# Nanobody substitutions against a Listeria BIG2 domain-containing protein

A glutamate on a loop stands out at a site made largely of small residues: threonine, alanine, valine and glycine. The site belongs to the target, a BIG2 domain-containing protein from Listeria monocytogenes, and the binder is a 119-residue nanobody. All structures and all effects on binding are computed rather than measured.

Target sequence: MEPTSVTVDSASKTVKVGETIKITAGVLPSGAPQDVTFTSSDEAKATVANDGTLTGVAKTTSAITVKVKTVSKPSIFKDVSVTVTDA

Starting nanobody: QVQLVESGGGLVQAGGTLKLSCAASGSISNYIIMAWYRQAPGKQRELVASISSYGIIYYADSVKGRFTISKDNAENTLYLRMNSLKPEDTAVYYCKAIIERRGLLYTYWGQGTQVTVSS

Predicted structure:
């Protein structure tokens, strides 16, 4: 069964410099492979770990993107907008 | 396991200079961010300065131009050079590191070092 979509707990996330917050992702349908990858569009602003944990590195002037792709079918993904604020 | 130990605090007159050190036991080569925080009596802990593994540096507005964060990879040590100290800089200063290992993040805090700036 192939994935058809990625779900996320929020389309946008805000995190302070030096702090962490989690992107919680899922894959539909539930019978599809559930593994995802997380990729930050600018690691100098925010990094994201394999489990979806986002770290604020530097204040953003415009939001960056974390792309959440299914491993089994990378054309199936969801973008999360990320803003990093001053502590 | 990583342990962080701060040193270099003390009593200094306003206008003075101090250099704080945060020595790490264990490897910090995989850090995401290292930072200095401070907590004054009756206040919440606040970020003072941070440095990312990509060399991106942040300073709180209250310390910009006076404080300099740096890291010595050979000595496994984070520094905070504090110039032009003011009484409002009086606080316990804490070192923090966020380290990535095998896709997981680990956060470590030091025990803190007291900085007291007299007028």
């Amino acid at each position: 069964m192939e994935p058809t979509s990625v779900t996320v707990d929020s389309a946008s996330k805000t995190v302070k410099v030096g702090e962490t917050i989690k992107i919680t992702a899922g894959v539909l349908p539930s019978g599809a492979p559930q593994d995802v990858t997380f990729t930050s569009s600018d690691e100098a602003k925010a990094t994201v770990a394999n489990d979806g944990t986002l770290t604020g590195v530097a204040k953003t002037t415009s939001a960056i993107t974390v792309k959440v792709k299914t491993v089994s079918k990378p054309s199936i993904f969801k973008d999360v907008s990320v803003t990093v604020t001053d502590a | 396991q990583v342990q962080l130990v701060e040193s270099g605090g003390g009593l200094v007159q306003a206008g003075g200079t101090l250099k704080l050190s945060c020595a790490a036991s264990g490897s910090i080569s995989n850090y995401i961010i290292m930072a200095w925080y401070r907590q004054a009596p009756g206040k919440q802990r606040e970020l003072v300065a941070s440095i990312s593994s990509y060399g991106i540096i942040y300073y709180a507005d209250s310390v910009k131009g006076r404080f300099t964060i740096s890291k010595d990879n050979a000595e496994n040590t984070l520094y905070l050079r504090m110039n032009s100290l003011k009484p409002e800089d009086t606080a316990v200063y804490y070192c923090k590191a966020i380290i990535e290992r095998r896709g997981l993040l680990y956060t470590y805090w030091g025990q803190g070092t007291q900085v007291t700036v007299s007028s």

Each candidate is built on the current lead, initially the starting nanobody, and replaces it only if predicted to bind better. Substitutions are always in the binder.

## Y54W and G103Q

Y54W enlarges a CDR2 aromatic, and G103Q adds a side chain in CDR3. The original contacts are unknown because the starting nanobody cannot be placed reliably. Introduced together, the substitutions lower predicted affinity. The candidate's position is also uncertain, so contacts offer no explanation.

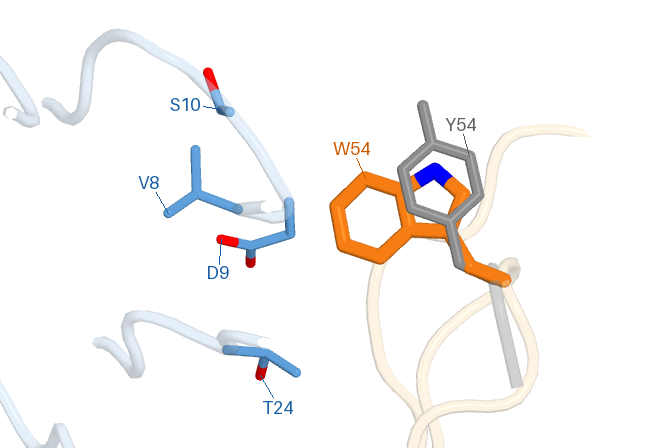
Y54W near target V8, D9, S10 and T24, with the old binder overlaid on the new pose (old side chain gray, new orange, target blue). Here and below, any dashes link polar atoms that lie close in one sampled model; the description keeps to bonds found in a majority of the models.

## I33T and Y54L

I33T makes a CDR1 position polar, and Y54L removes a ring; neither original residue has known contacts. The model says the pair weakens the interface. No dependable pose emerges to suggest why.

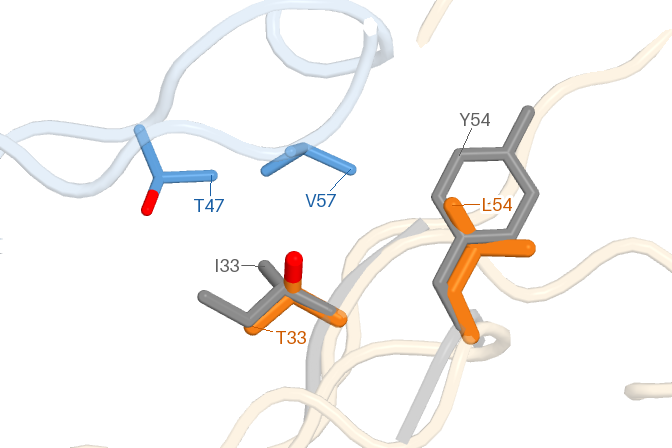
I33T and Y54L near target T47 and V57, with the old binder overlaid on the new pose.

## I33L and E100R

I33L shifts a side-chain branch, and E100R reverses a CDR3 charge, again without known prior contacts. The predicted complex is far tighter, and this candidate becomes the current lead.

A defined pose appears, with L33 against target G18. R100 forms a salt bridge with target E43 and a hydrogen bond to the target's V48 backbone. Arginine plausibly suits an acidic surface that would repel glutamate, although the two substitutions are not separated here.

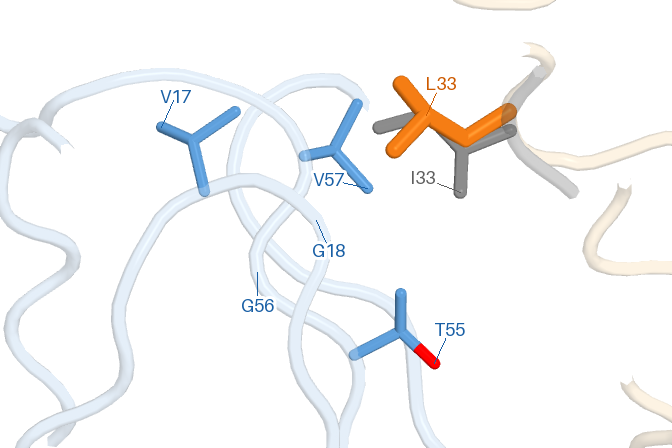
I33L among target V17, G18, T55, G56 and V57.

## R100N and G103Q

These substitutions replace the arginine that engages target E43 and V48, and a glycine whose backbone hydrogen-bonds to that of target N50. Predicted binding is far weaker than for the current lead. N100 finds no stable partner, and Q103 rests against N50 without the backbone bond. Either loss could contribute.

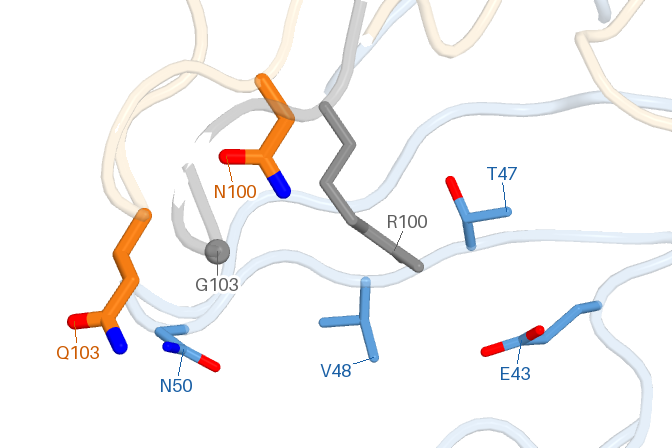
R100N and G103Q with target E43, T47, V48 and N50.

## L33Y

Tyrosine replaces the leucine lying against target G18. Introduced into the binder, it severely compromises predicted affinity. The pose becomes uncertain, perhaps because the ring is too bulky for such a close approach to the target backbone.

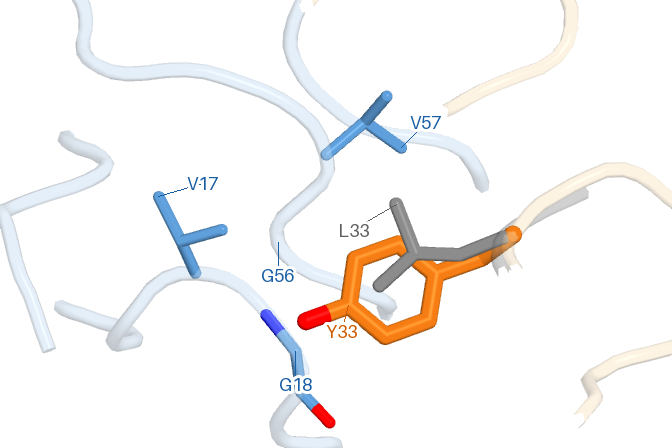
L33Y overlaid on the earlier pose, near target V17, G18, G56 and V57.

## R100P

Proline replaces the arginine linking target E43 and V48. The model says this greatly weakens the interface, and it finds no reliable pose. Proline cannot reproduce arginine's polar contacts and may also distort CDR3.

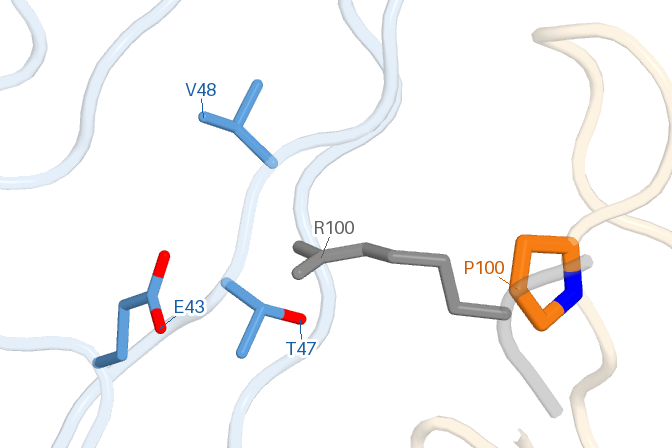
R100P with target E43, T47 and V48.

## I98Q and R100Y

Binder I98 grazes target G18, T20 and T55, while R100 holds target E43 and V48. With glutamine and tyrosine in their places, the predicted complex is much weaker. Its geometry is unresolved; the lost positive charge is a plausible cause, but I98Q may contribute.

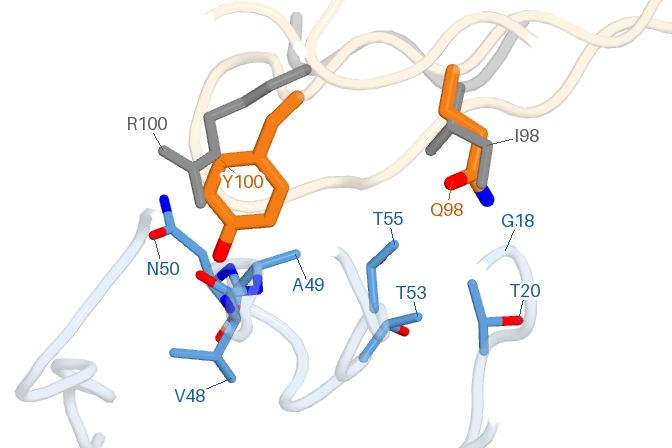
I98Q and R100Y overlaid on the earlier pose, near target G18, T20, V48, A49 and T55.

## L104P

Proline replaces a CDR3 leucine that rests on target D51. Computed binding strength falls far below that of the current lead. P104 has no persistent contact, and other contacts shift, including loss of the salt bridge between binder R100 and target E43. Proline's restricted backbone probably reshapes the loop.

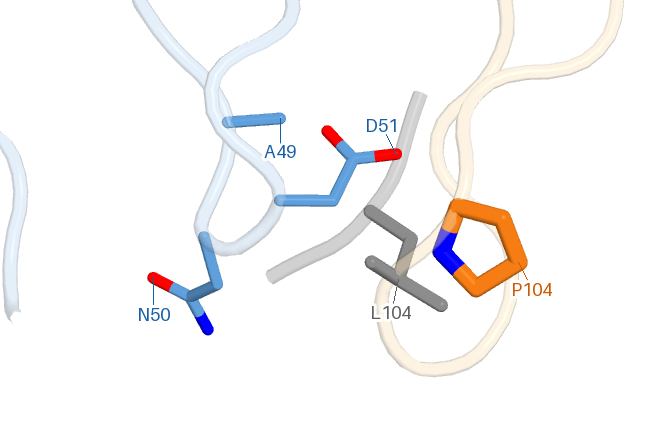
L104P beside target A49, N50 and D51.

## L33V and G103S

L33V shortens the side chain on target G18, and G103S replaces the glycine bonded to target N50's backbone. Together they sharply reduce predicted affinity, leaving no trustworthy pose. Shorter reach or reduced loop flexibility could be responsible.

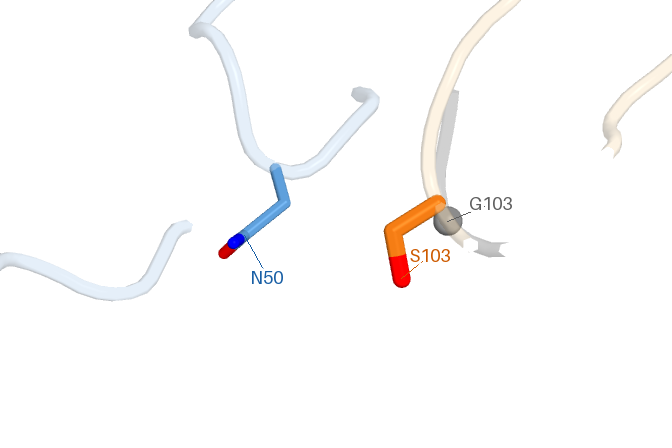
G103S beside target N50.

## I32L and K96R

These conservative substitutions alter I32, which contacts target T47, and K96, which hydrogen-bonds to target G18's backbone. The model says they weaken the interface severely, and it no longer places the binder reliably. Side-chain shape may matter at either position, even with hydrophobicity and charge preserved.

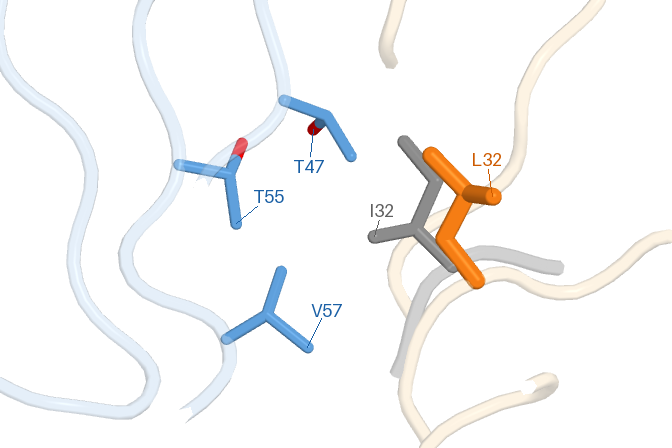
I32L overlaid on the earlier pose, near target T47, T55 and V57.

## R100Q

Neutral glutamine replaces the arginine that reaches target E43 and V48. With this substitution, the predicted complex is weaker. Q100 only brushes target A49, and both polar contacts disappear. This isolated change suggests that arginine's charge and reach matter beyond polarity alone.

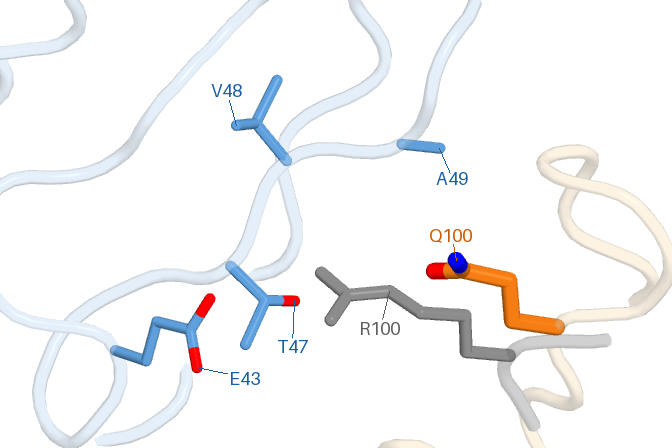
R100Q with target E43, T47, V48 and A49.

## L105M

Methionine replaces a CDR3 leucine that sits on target A49 and T53. Predicted binding is stronger than for the current lead, so L105M is carried forward. M105 keeps both contacts and adds target T47. Its flexible, unbranched chain probably spreads better over these small residues.

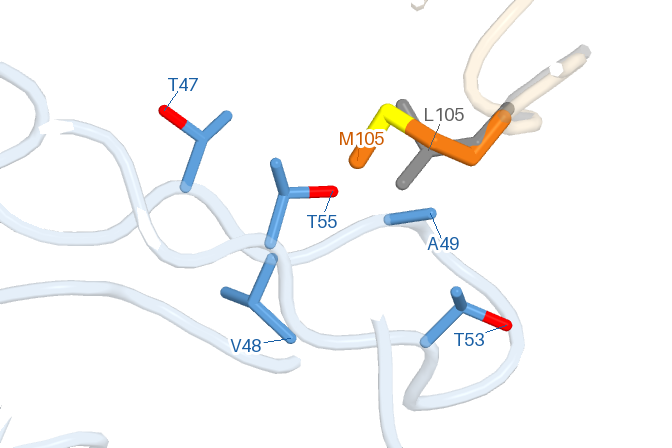
L105M with target T47, V48, A49, T53 and T55.

## I32V and L104I

I32V trims the side chain on target T47, and L104I reshapes the one on target D51. Introduced together, they improve predicted affinity, and both enter the current lead.

V32 contacts target T47 and T55, while I104 only skims target A49 and D51. Binder Y58, I98 and R100 gain packing against target V17, T20 and A49, respectively. The whole nanobody may settle more closely, though neither substitution can be credited alone.

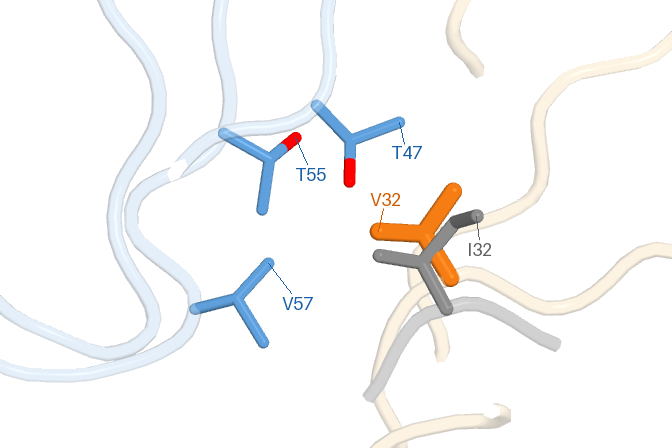
I32V with target T47, T55 and V57.

## V32I and L33I

The starting isoleucines return in place of V32, on target T47 and T55, and L33, on target G18. The model says interface strength is about the same, and the current lead stays.

I32 keeps only T47, while I33 touches both G18 and target V57. Packing is lost at binder I56, Y58 and I98, so gains and losses may offset. The tolerance of I33 hints that E100R mattered more than I33L in their joint gain.

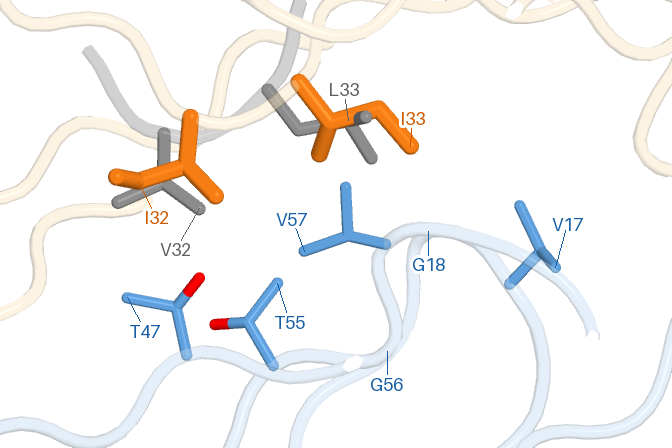
V32I and L33I with target V17, G18, T47, T55 and V57.

## M105T

Threonine replaces a methionine that now covers target T47, V48, A49 and T53 and hydrogen-bonds through its backbone to target D51. Binding appears weaker than for the current lead in the model. T105 keeps the backbone bond but packs only against T53, suggesting it is too short to span the patch.

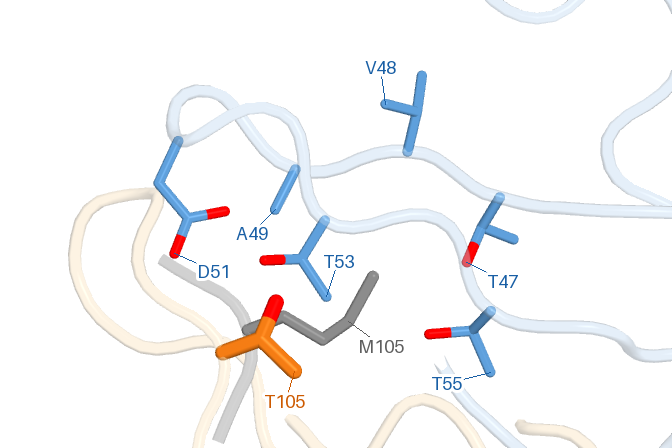
M105T with target T47, V48, A49, D51 and T53.

## S52V and Y54F

In CDR2, S52 lightly touches target V57, and Y54 lies against target E43 and A44. When valine and phenylalanine replace them, the predicted complex is far weaker and has no settled pose. Added bulk at binder position 52 or the missing hydroxyls could be responsible.

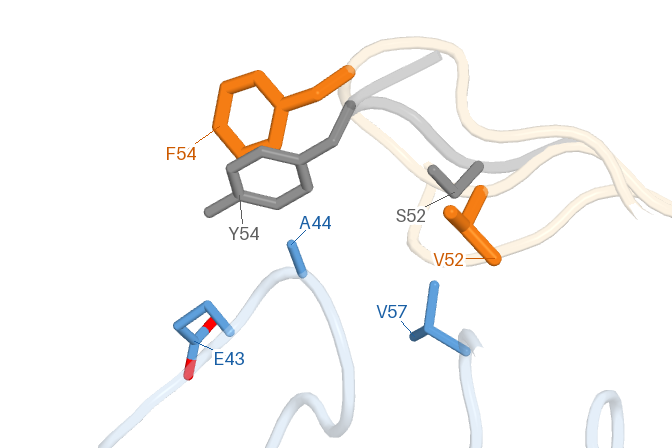
S52V and Y54F overlaid on the earlier pose, near target E43, A44 and V57.

## V32L and I104S

V32L enlarges the residue on target T47 and T55, while I104S replaces one grazing target A49 and D51. The pair greatly lowers predicted affinity.

L32 adds target V57, and S104 just brushes A49. However, target E19 loses its hydrogen bond with binder Y37 and its salt bridge with binder K96, and binder Y58 leaves target V17. Leucine may displace the nanobody, trading distant contacts for local packing, though serine could also unsettle CDR3.

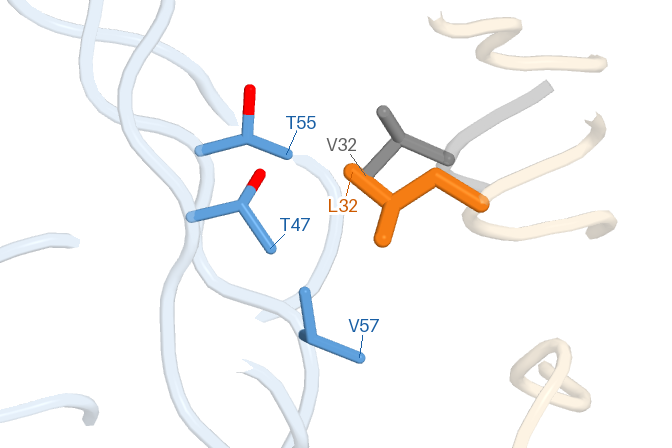
V32L with target T47, T55 and V57.

## S50Y and M105Q

S50Y enlarges a CDR2 residue in marginal contact with target V17. M105Q puts an amide where methionine covers target T47, V48, A49 and T53. Predicted binding is much weaker than for the current lead, with no clear pose. Crowding by tyrosine and loss of nonpolar packing are both plausible causes.

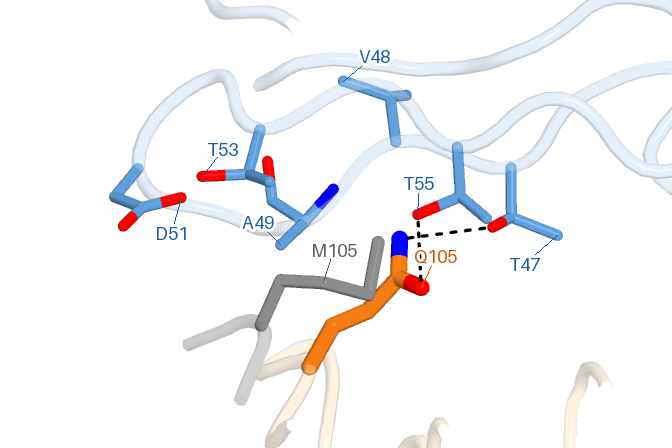
M105Q with target T47, V48, A49, D51 and T53.

## L33P

Proline replaces the leucine on target G18. Introduced into the binder, it sharply compromises predicted affinity, and the binder's placement becomes uncertain. Proline likely both shortens the side chain's reach and disturbs the CDR1 backbone.

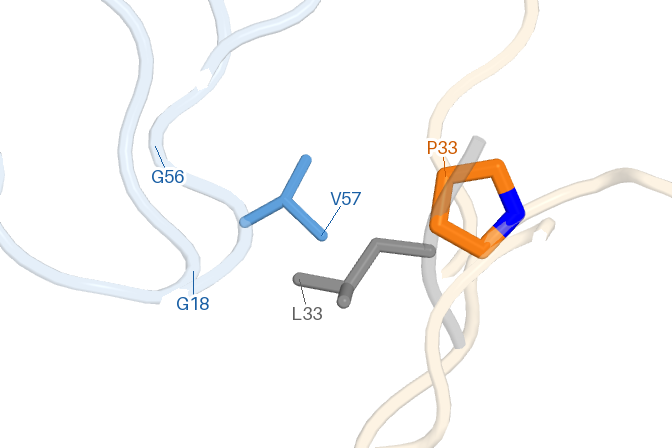
L33P overlaid on the earlier pose, near target G18, G56 and V57.

## I32V, I33L, E100R, L104I and L105M together

The best design overall carries these five substitutions. It has a confidently modelled interface and is predicted to bind far better than the starting nanobody.

Final sequence: QVQLVESGGGLVQAGGTLKLSCAASGSISNYVLMAWYRQAPGKQRELVASISSYGIIYYADSVKGRFTISKDNAENTLYLRMNSLKPEDTAVYYCKAIIRRRGIMYTYWGQGTQVTVSS

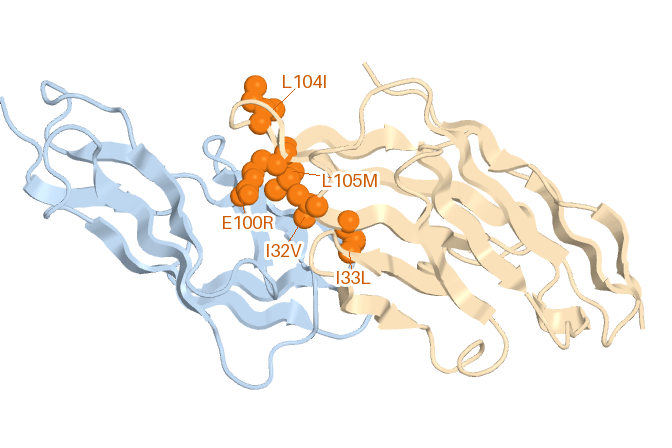
The final complex, with the target pale blue, the binder pale orange and side chains that differ from the start as orange spheres.

The predictions favor a long, positive side chain at binder position 100, where arginine pairs with target E43 and reaches the V48 backbone. They also favor a flexible, nonpolar methionine at 105 to cover target T47, V48, A49 and T53. Between them, glycine at 103 makes backbone hydrogen bonds with target N50 and D51, and isoleucine is accommodated at 104.

In CDR1, modest aliphatic residues fare best: valine at 32 against target T47 and T55, and leucine or isoleucine at 33 over target G18. Binder Y37 and K96 supply polar contacts to target G18 and E19, while binder L47, Y54, I56, Y58 and I98 add nonpolar and aromatic packing.

The predictions argue against neutral replacements for R100, a short polar residue at 105, tyrosine at 33, and proline at 33, 100 or 104. Leucine at 32 and replacements for Y54 or G103 also look unfavorable, although that evidence comes only from paired substitutions. Extra packing appears to help only when the salt bridges to target E43 and E19 are not sacrificed for it.